Scientist: The target is mitochondrial gamma carbonic anhydrase-like 2, from Mesangiospermae.

Target sequence: MRRRRLRGRPTSSFAGQVTVYDGSSVWNGSVLRGDLNKITVGFCSNIQERCVVHAAWSSPTGLPAETSIDRYVTVGAYSLLRSCNIEPECIIGQHSILMEGSLVETNSILEAGSVLPPGRRIPTGELWAGNPARFVRKLTHEEIVEIPKLAIAINDLMQSHFSEFLPYSTVYLEVEKMKKALSIPI

Starting 70-residue minibinder: LSFTITFENADLDYVEIEEEEGDNYTLVEHKAYDKDDNLVGYLRGKVYKDDDGYTVLEVEPFFVKRSESQ

Predicted structure:
């Protein structure tokens, strides 16, 4: 059902903006919700399948509540992000919920199935888990360096899938294999 | 329905946009190309208003290639 075709550079500025930077991906079934607030997916970051990313109209303070995902971040499948900020080089485990105003600082991991309450901050280099999410331990140096490696590996897999026409079932299995290199459930 | 979609790739030259309007949604396909007509970004999806009145992009998929200058 083709109605029209538009040709040209995308130049419009409008409420409900989504910006996706180099080497980033948003996987099938994921939903991006926003009207006046923007959603940013930073360099080499991946939002896995069936996530919901919401930039709420306003915060309790009346200020716009953006959702920002910085560089080298992996957001695991079936996760819900609501007006939260994720600093560089983090992993959000699958089936996690990040509530309004929460912040995940650089080099941190939230385990699969976790709920980060409103306004809660995960300090740099920490592993958190649970519902509600709580500090578990500091990440080792070896774990920290694996975070951007995972982001890059998923980005490379997306390019291979697109260029080689791999079925999604194969791609999902490969992602799970990559995750198992890290001992933390994600 | 409107939803601003921006590809941020240093090699980007132009974007081809196709839209098909349905009853309460718009199907969108954006193909971003460099000056040599290589694909450097892709979006396929559906834009609609949800039950809460928010404008939603449902993705099938969306990606941007790493630029060679990186």
């Amino acid at each position: 059902m083709r109605r029209r075709r538009l040709r040209g550079r995308p130049t419009s500025s409008f409420a409900g903006q989504v910006t996706v930077y180099d080497g980033s991906s948003v996987w099938n079934g994921s939903v991006l919700r926003g009207d006046l607030n923007k959603i940013t997916v930073g360099f080499c970051s991946n939002i896995q399948e069936r996530c919901v990313v919401h930039a709420a109209w306003s915060s309790p303070t009346g200020l716009p509540a953006e959702t920002s995902i910085d560089r080298y971040v992996t957001v695991g499948a079936y996760s819900l992000l609501r007006s939260c900020n994720i600093e560089p080089e983090c992993i959000i485990g699958q089936h996690s919920i990040l509530m309004e105003g929460s912040l995940v600082e650089t080099n941190s991991i939230l385990e699969a199935g976790s709920v980060l309450p409103p306004g809660r901050r995960i300090p740099t280099g920490e592993l958190w888990a649970g519902n509600p999410a709580r500090f578990v331990r500091k990440l080792t140096h070896e774990e920290i360096v694996e975070i951007p490696k995972l982001a890059i590996a998923i980005n490379d897999l997306m390019q291979s899938h697109f260029s080689e026409f791999l079925p999604y079932s194969t791609v999902y299995l490969e992602v799970e294999k990559m995750k198992k290199a890290l001992s933390i459930p994600i | 329905l409107s939803f601003t979609i921006t590809f941020e790739n240093a090699d980007l030259d132009y974007v081809e946009i196709e839209e098909e309007e349905g009853d309460n949604y718009t199907l969108v396909e954006h193909k971003a190309y460099d000056k040599d007509d290589n694909l450097v970004g892709y979006l396929r999806g559906k834009v609609y208003k949800d039950d809460d009145g928010y404008t939603v992009l449902e993705v099938e998929p969306f990606f941007v290639k790493r630029s060679e200058s990186q």

How does the binder sit?

Colleague: Every structure and outcome here is computed, and none is measured. Binder strand 1 pairs with the target backbone from Val18 to Asp22. Strand 5 follows target Gly23 to Asp35, with binder Phe63 reaching Met158 and Phe162 on a target helix. Strand 2 lies beside the target's arginine-rich N-terminus.

Scientist: The first step is K65R, at a binder loop lysine that grazes target Asp22, Gly23 and Gln159. What happens?

Colleague: It is predicted to be tolerated, with no clear gain, so the start remains the running best. The arginine meets target Gln159 and makes a backbone hydrogen bond with Gly23. One long, positive side chain probably serves much like another.

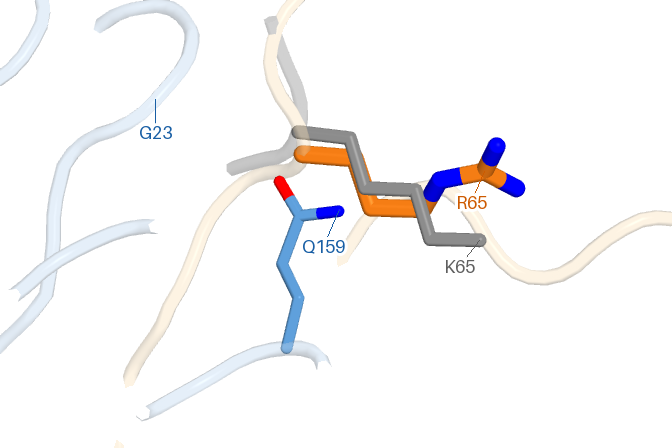
K65R is shown near target Gly23 and Gln159, with the old side chain gray, the new one orange and target residues blue. The close-ups each come from a single predicted structure, whose polar contacts are dashed; the text follows the consensus of the predictions, so the two can differ.

Scientist: And E19N, in strand 2, where the glutamate forms a salt bridge with target Arg4?

Colleague: Expected affinity is about the same, and the change is not kept. The asparagine loses the bridge but pairs with the backbone of target Arg2, which may compensate.

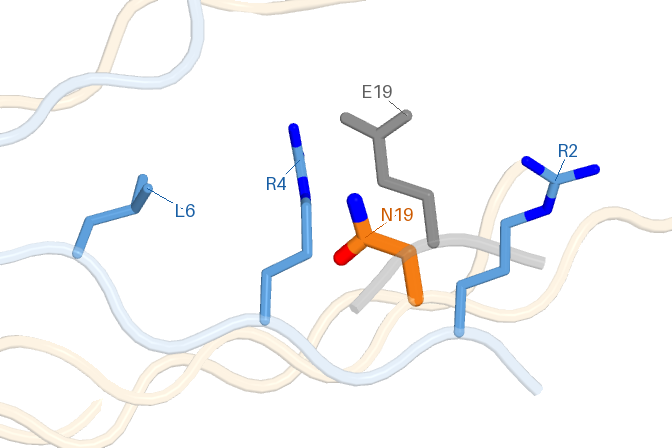
E19N is shown with target Arg2, Arg4 and Leu6.

Scientist: What about T4E? This strand 1 threonine touches target Gln17 and pairs with Val18.

Colleague: It is expected to enhance affinity and becomes the running best. The glutamate keeps both contacts and also reaches target Phe14, so the benefit may come from added packing.

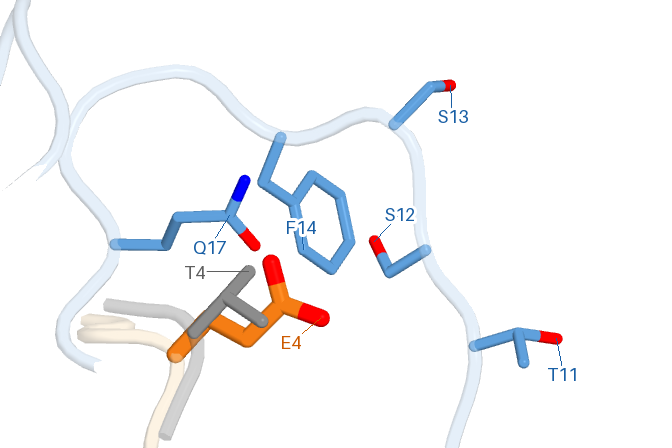
T4E is shown with target Phe14 and Gln17.

Scientist: Building on that, take E19R with T55I. Binder Glu19 bonds to target Arg2 and Arg4, and Thr55 in strand 5 hydrogen-bonds to target Asp35.

Colleague: The pair is predicted to be very damaging, and no reliable placement emerges. An arginine among target arginines could be repelled, though the isoleucine may contribute too.

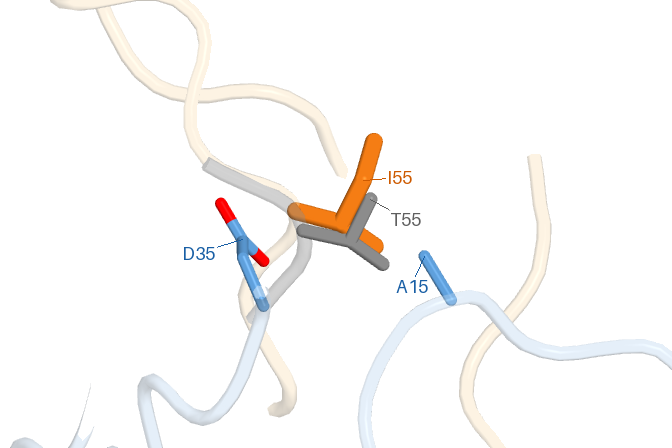
T55I is shown with target Ala15 and Asp35.

Scientist: How about F3R, Y14F and I17V? Binder loop residue Phe3 rests on target Val18 and Leu32. In strand 2, Tyr14 touches target Arg5 and Arg7, and Ile17 meets target Arg4 and Leu6.

Colleague: That design is far less likely to bind, by the model, and its position is uncertain. A charge against hydrophobic residues is a plausible cost, but none of the changes is isolated.

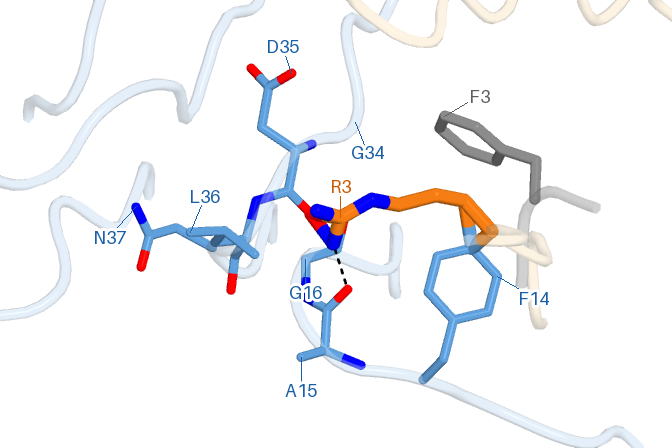
F3R is shown with target Phe14, Gly16 and Asp35.

Scientist: Next come F7S, E19D and L39F. Binder Phe7, in strand 1, brushes target Val20, Glu19 bridges to target Arg4, and loop residue Leu39 leans on target Phe162.

Colleague: Together they are expected to reduce affinity sharply. With no trustworthy complex, I can only suggest that losing an aromatic ring unsettles strand 1, or that the shorter acid or bulkier loop residue fits poorly.

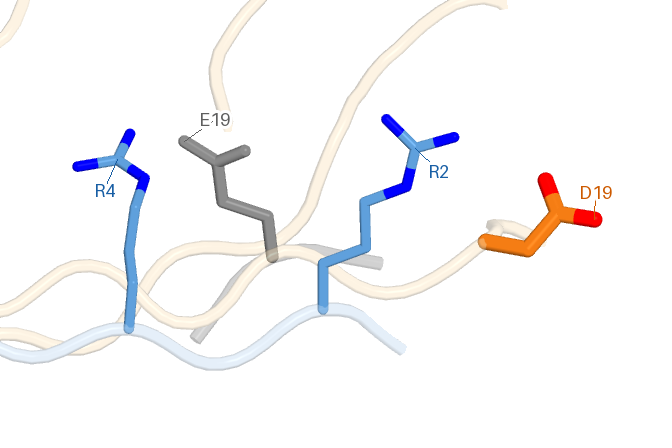
E19D is shown near target Arg2 and Arg4, with the variant laid onto the earlier design's pose.

Scientist: What of T6L, L57Q and R66G? Binder Thr6 pairs with target Val18 and Val20, and Leu57 in strand 5 lies against target Leu32. Loop residue Arg66 contacts target Gly23, Asn155 and Asp156.

Colleague: The prediction is severe damage, with no dependable binding mode. Making a hydrophobic contact polar and removing the salt bridge to target Asp156 could both matter.

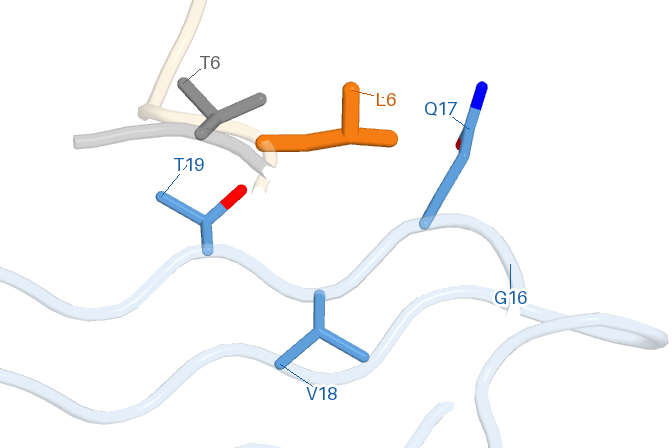
T6L is shown with target Gln17, Val18 and Thr19.

Scientist: Y54F and V59G are both in strand 5. The tyrosine touches target Arg33 and His54, and the valine sits against target Val26 and Leu32. How do they fare?

Colleague: By the model, binding is much less likely. Binder Phe54 keeps those contacts and adds target Trp57. Binder Gly59 retains its backbone bonds but loses the hydrophobic packing. Glycine also favors strands poorly, making it the likelier culprit, though that is an inference.

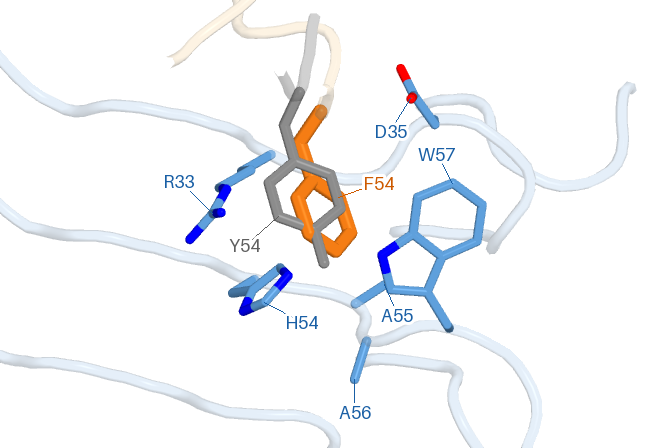
Y54F is shown with target Arg33, His54 and Trp57.

Scientist: And E60T with F63S, on the same strand? The glutamate touches target Asn28, and the phenylalanine nestles among target Ser25, Met158, Gln159 and Phe162.

Colleague: Expected affinity falls steeply, and the binder cannot be placed with confidence. Serine probably cannot fill the space the ring occupies, although the threonine's share is unknown.

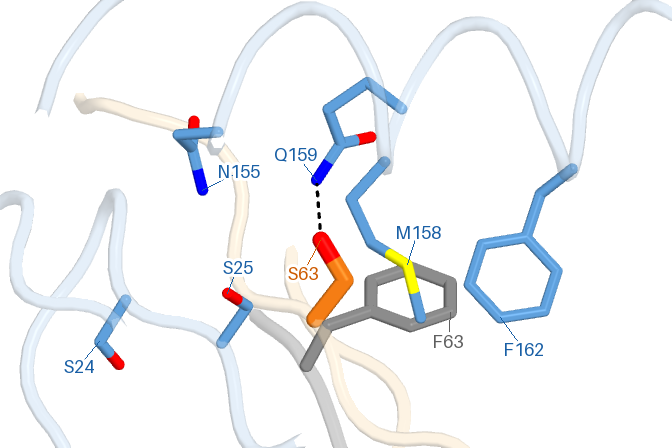
F63S is shown with target Ser25, Met158, Gln159 and Phe162.

Scientist: Consider E8Y, V64Q and R66T. Binder Glu8, in strand 1, bridges to target Arg9, Val64 in strand 5 covers target Val20 to Asp22, and Arg66 bridges to target Asp156.

Colleague: This step is predicted to be highly damaging, leaving the new contacts unresolved. Lost charge pairing, a polar group beside target Val20, or both may be responsible.

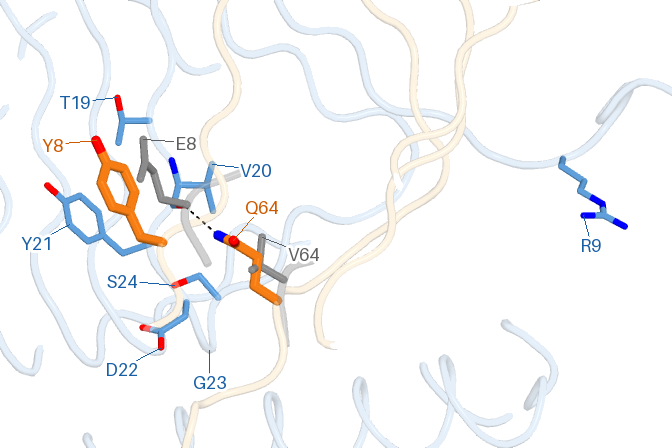
V64Q and E8Y are shown with target Arg9, Val20, Tyr21 and Asp22.

Scientist: What about I17T, E18D and L57K? Binder Ile17 lies on target Arg4 and Leu6, Glu18 bridges to target Arg3, and Leu57 meets target Leu32.

Colleague: The model makes this variant far less likely to bind and settles on no clear arrangement. Two hydrophobic contacts turn polar or charged while an acid shortens, and any of these could hurt.

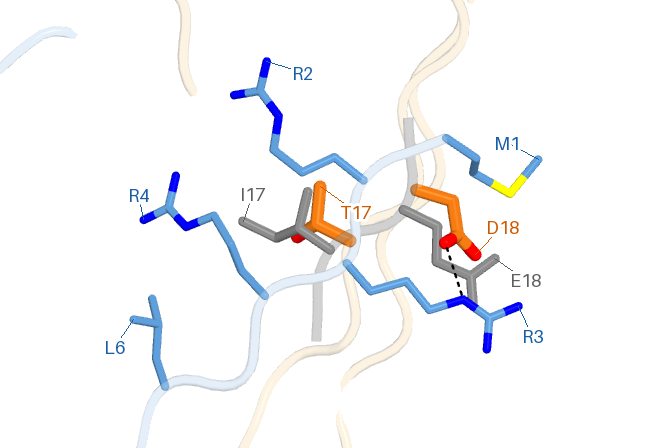
E18D and I17T are shown with target Arg3, Arg4 and Leu6.

Scientist: Now E4D, D13F and F63D. Binder Glu4 touches target Phe14 and Gln17, Asp13 in strand 2 bridges to target Arg7, and Phe63 sits against the target helix.

Colleague: They are expected to reduce affinity greatly. Binder Asp4 keeps its contacts and adds a backbone bond to target Gly16, but Phe13 only skims target Arg7. Binder Asp63 touches target Phe162 and hydrogen-bonds to Tyr168, while losing Ser25, Met158 and Gln159. The lost bridge and packing seem the likeliest causes.

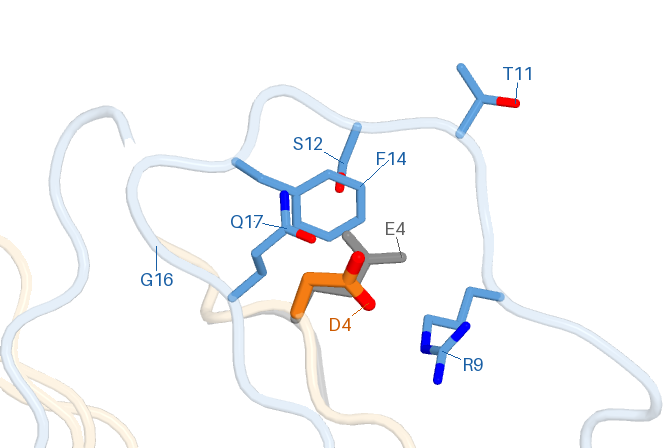
E4D is shown with target Phe14, Gly16 and Gln17.

Scientist: And E19D alone? The glutamate pairs with the backbone of target Arg2 and bridges to Arg4.

Colleague: It is predicted to be very damaging. The aspartate keeps the backbone bond and moves its bridge to target Arg2. Elsewhere some contacts appear, but binder Thr6, Leu39 and Leu57 lose packing. Asparagine is tolerated in the starting design, so shortness or loss of the original bridge hardly explains it. A wider shift in the interface might.

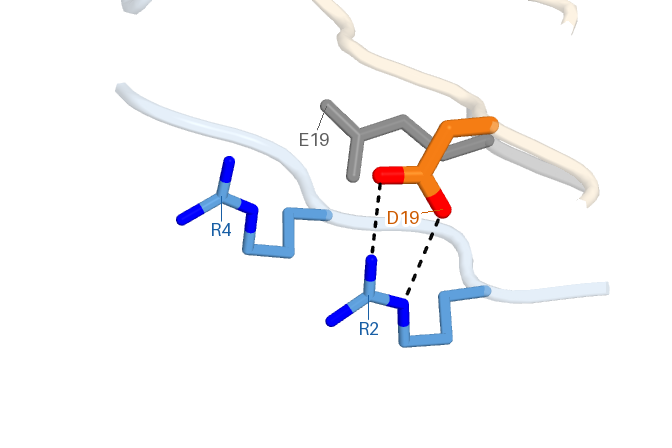
E19D is shown with target Arg2 and Arg4.

Scientist: How do D50W, Y54W and F63S do? Binder Asp50, in strand 4, bridges to target Arg33, Tyr54 touches target Arg33 and His54, and Phe63 meets the target helix.

Colleague: Binding becomes much less likely, by the model, with no credible geometry to inspect. Two tryptophans may crowd target Arg33, and both the acid and the ring facing the helix are gone. Their effects cannot be separated.

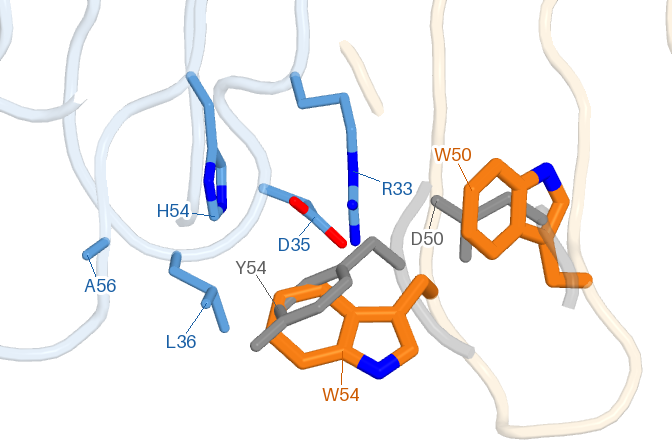
Y54W and D50W are shown with target Arg33, Asp35 and His54.

Scientist: What does V15S do? This strand 2 valine makes a backbone hydrogen bond with target Leu6.

Colleague: A large reduction in affinity is expected, and the binder's placement becomes uncertain. Serine can make the same backbone bond, so that contact doesn't explain it. Valine's branched side chain may help hold the strand in shape.

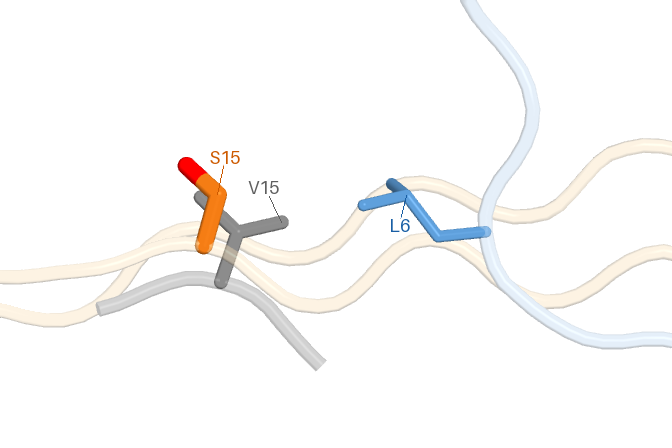
V15S is shown with target Leu6.

Scientist: Take E4D with K65F. Binder Glu4 touches target Phe14 and Gln17, while Lys65 touches target Gln159 and bonds to the backbone of Gly23.

Colleague: The pair is predicted to be advantageous, and both changes enter the running best. Binder Asp4 gives up target Phe14 but adds a backbone bond to Gly16. Binder Phe65 loses its backbone bond and lies against target Gln159 and Phe162. Longer strand pairing or aromatic packing on the helix could account for the gain.

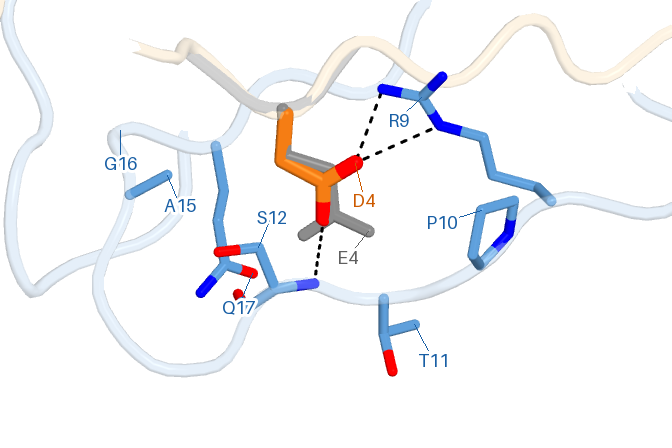
E4D is shown with target Gly16 and Gln17.

Scientist: From there, what about E8A, E18N and P61M? Binder Glu8 rests on target Thr19 and Tyr21, and Glu18 bridges to target Arg3. Pro61, in strand 5, scarcely reaches target Val26, Asn28 and Tyr168.

Colleague: They are expected to enhance affinity, giving a new running best. Binder Ala8 still touches target Tyr21 and pairs with Val20 and Asp22. Binder Asn18 hydrogen-bonds to target Arg3, and Met61 reaches target His161 and Phe162. Replacing a strand proline with a flexible hydrophobic residue plausibly helps, but no single change can take the credit.

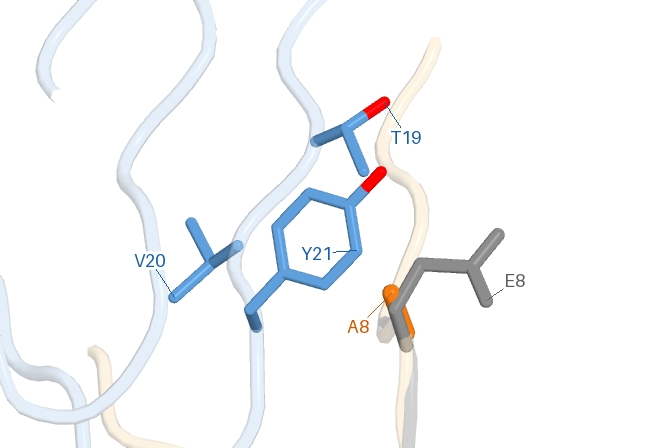
E8A is shown with target Thr19, Val20 and Tyr21.

Scientist: And V64Y with S67Q? Binder Val64 covers target Val20 to Asp22, and loop residue Ser67 hydrogen-bonds to target Asp22.

Colleague: That design is less likely to bind, by the model, and is not kept. Both new residues preserve those contacts, and the glutamine adds packing against target Asp22. However, binder Ala8 and Asn9 lose their contacts with that aspartate, so the bulkier side chains may nudge strand 1 aside.

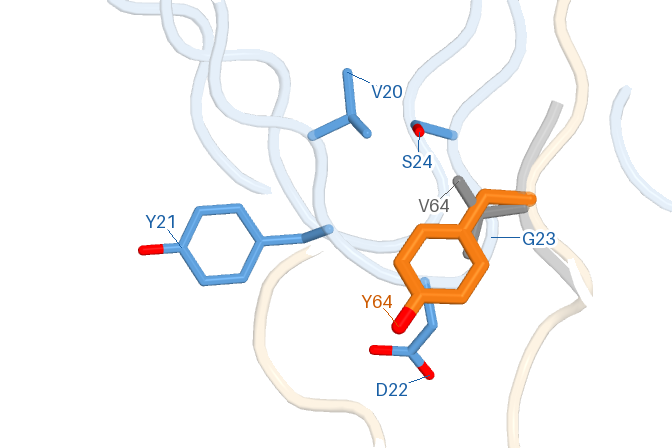
V64Y is shown with target Val20, Tyr21 and Asp22.

Scientist: Which design is best overall?

Colleague: The one carrying T4D, E8A, E18N, P61M and K65F relative to the start. By the model, it is far more likely to bind than the starting design, and its interface is confidently predicted.

Final sequence: LSFDITFANADLDYVEINEEEGDNYTLVEHKAYDKDDNLVGYLRGKVYKDDDGYTVLEVEMFFVFRSESQ

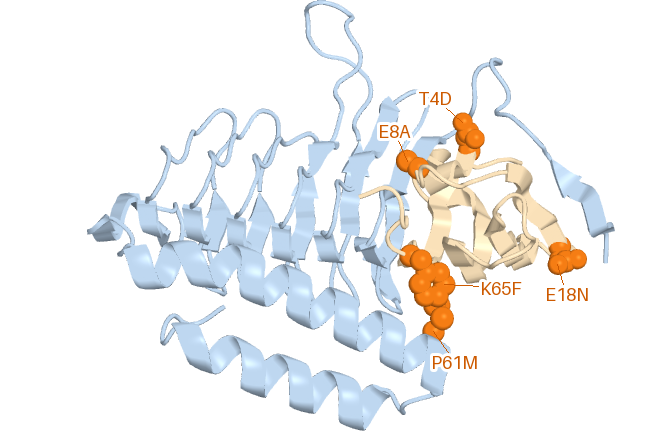
The final complex is shown with the target pale blue, the binder pale orange and side chains that differ from the start as orange spheres.

Scientist: So what does this target want from a binder?

Colleague: The predictions favor backbone pairing along three stretches: binder strand 1 with target Gly16 to Asp22, strand 2 with the target's N-terminus, and strand 5 with target Gly23 to Asp35. Hydrophobic side chains appear to support that pairing at binder Val15, Ile17, Leu57, Val59 and Val64, though only Val15 is tested alone.

They also favor hydrophobic cover on the target helix from Met158 to Phe162, supplied by binder Met61, Phe63 and Phe65. Acids at binder positions 13, 19, 50 and 52 meet target arginines, and either acid appears to suit position 4. Some salt bridges seem optional, since binder Asn19 is tolerated and Ala8 and Asn18 belong to the best design.

The predictions argue against serine at binder position 15 and aspartate at 19. Less certainly, because the changes come in groups, they disfavor polar or charged residues at 3, 57 and 63, glycine at 59, and larger replacements for Val64.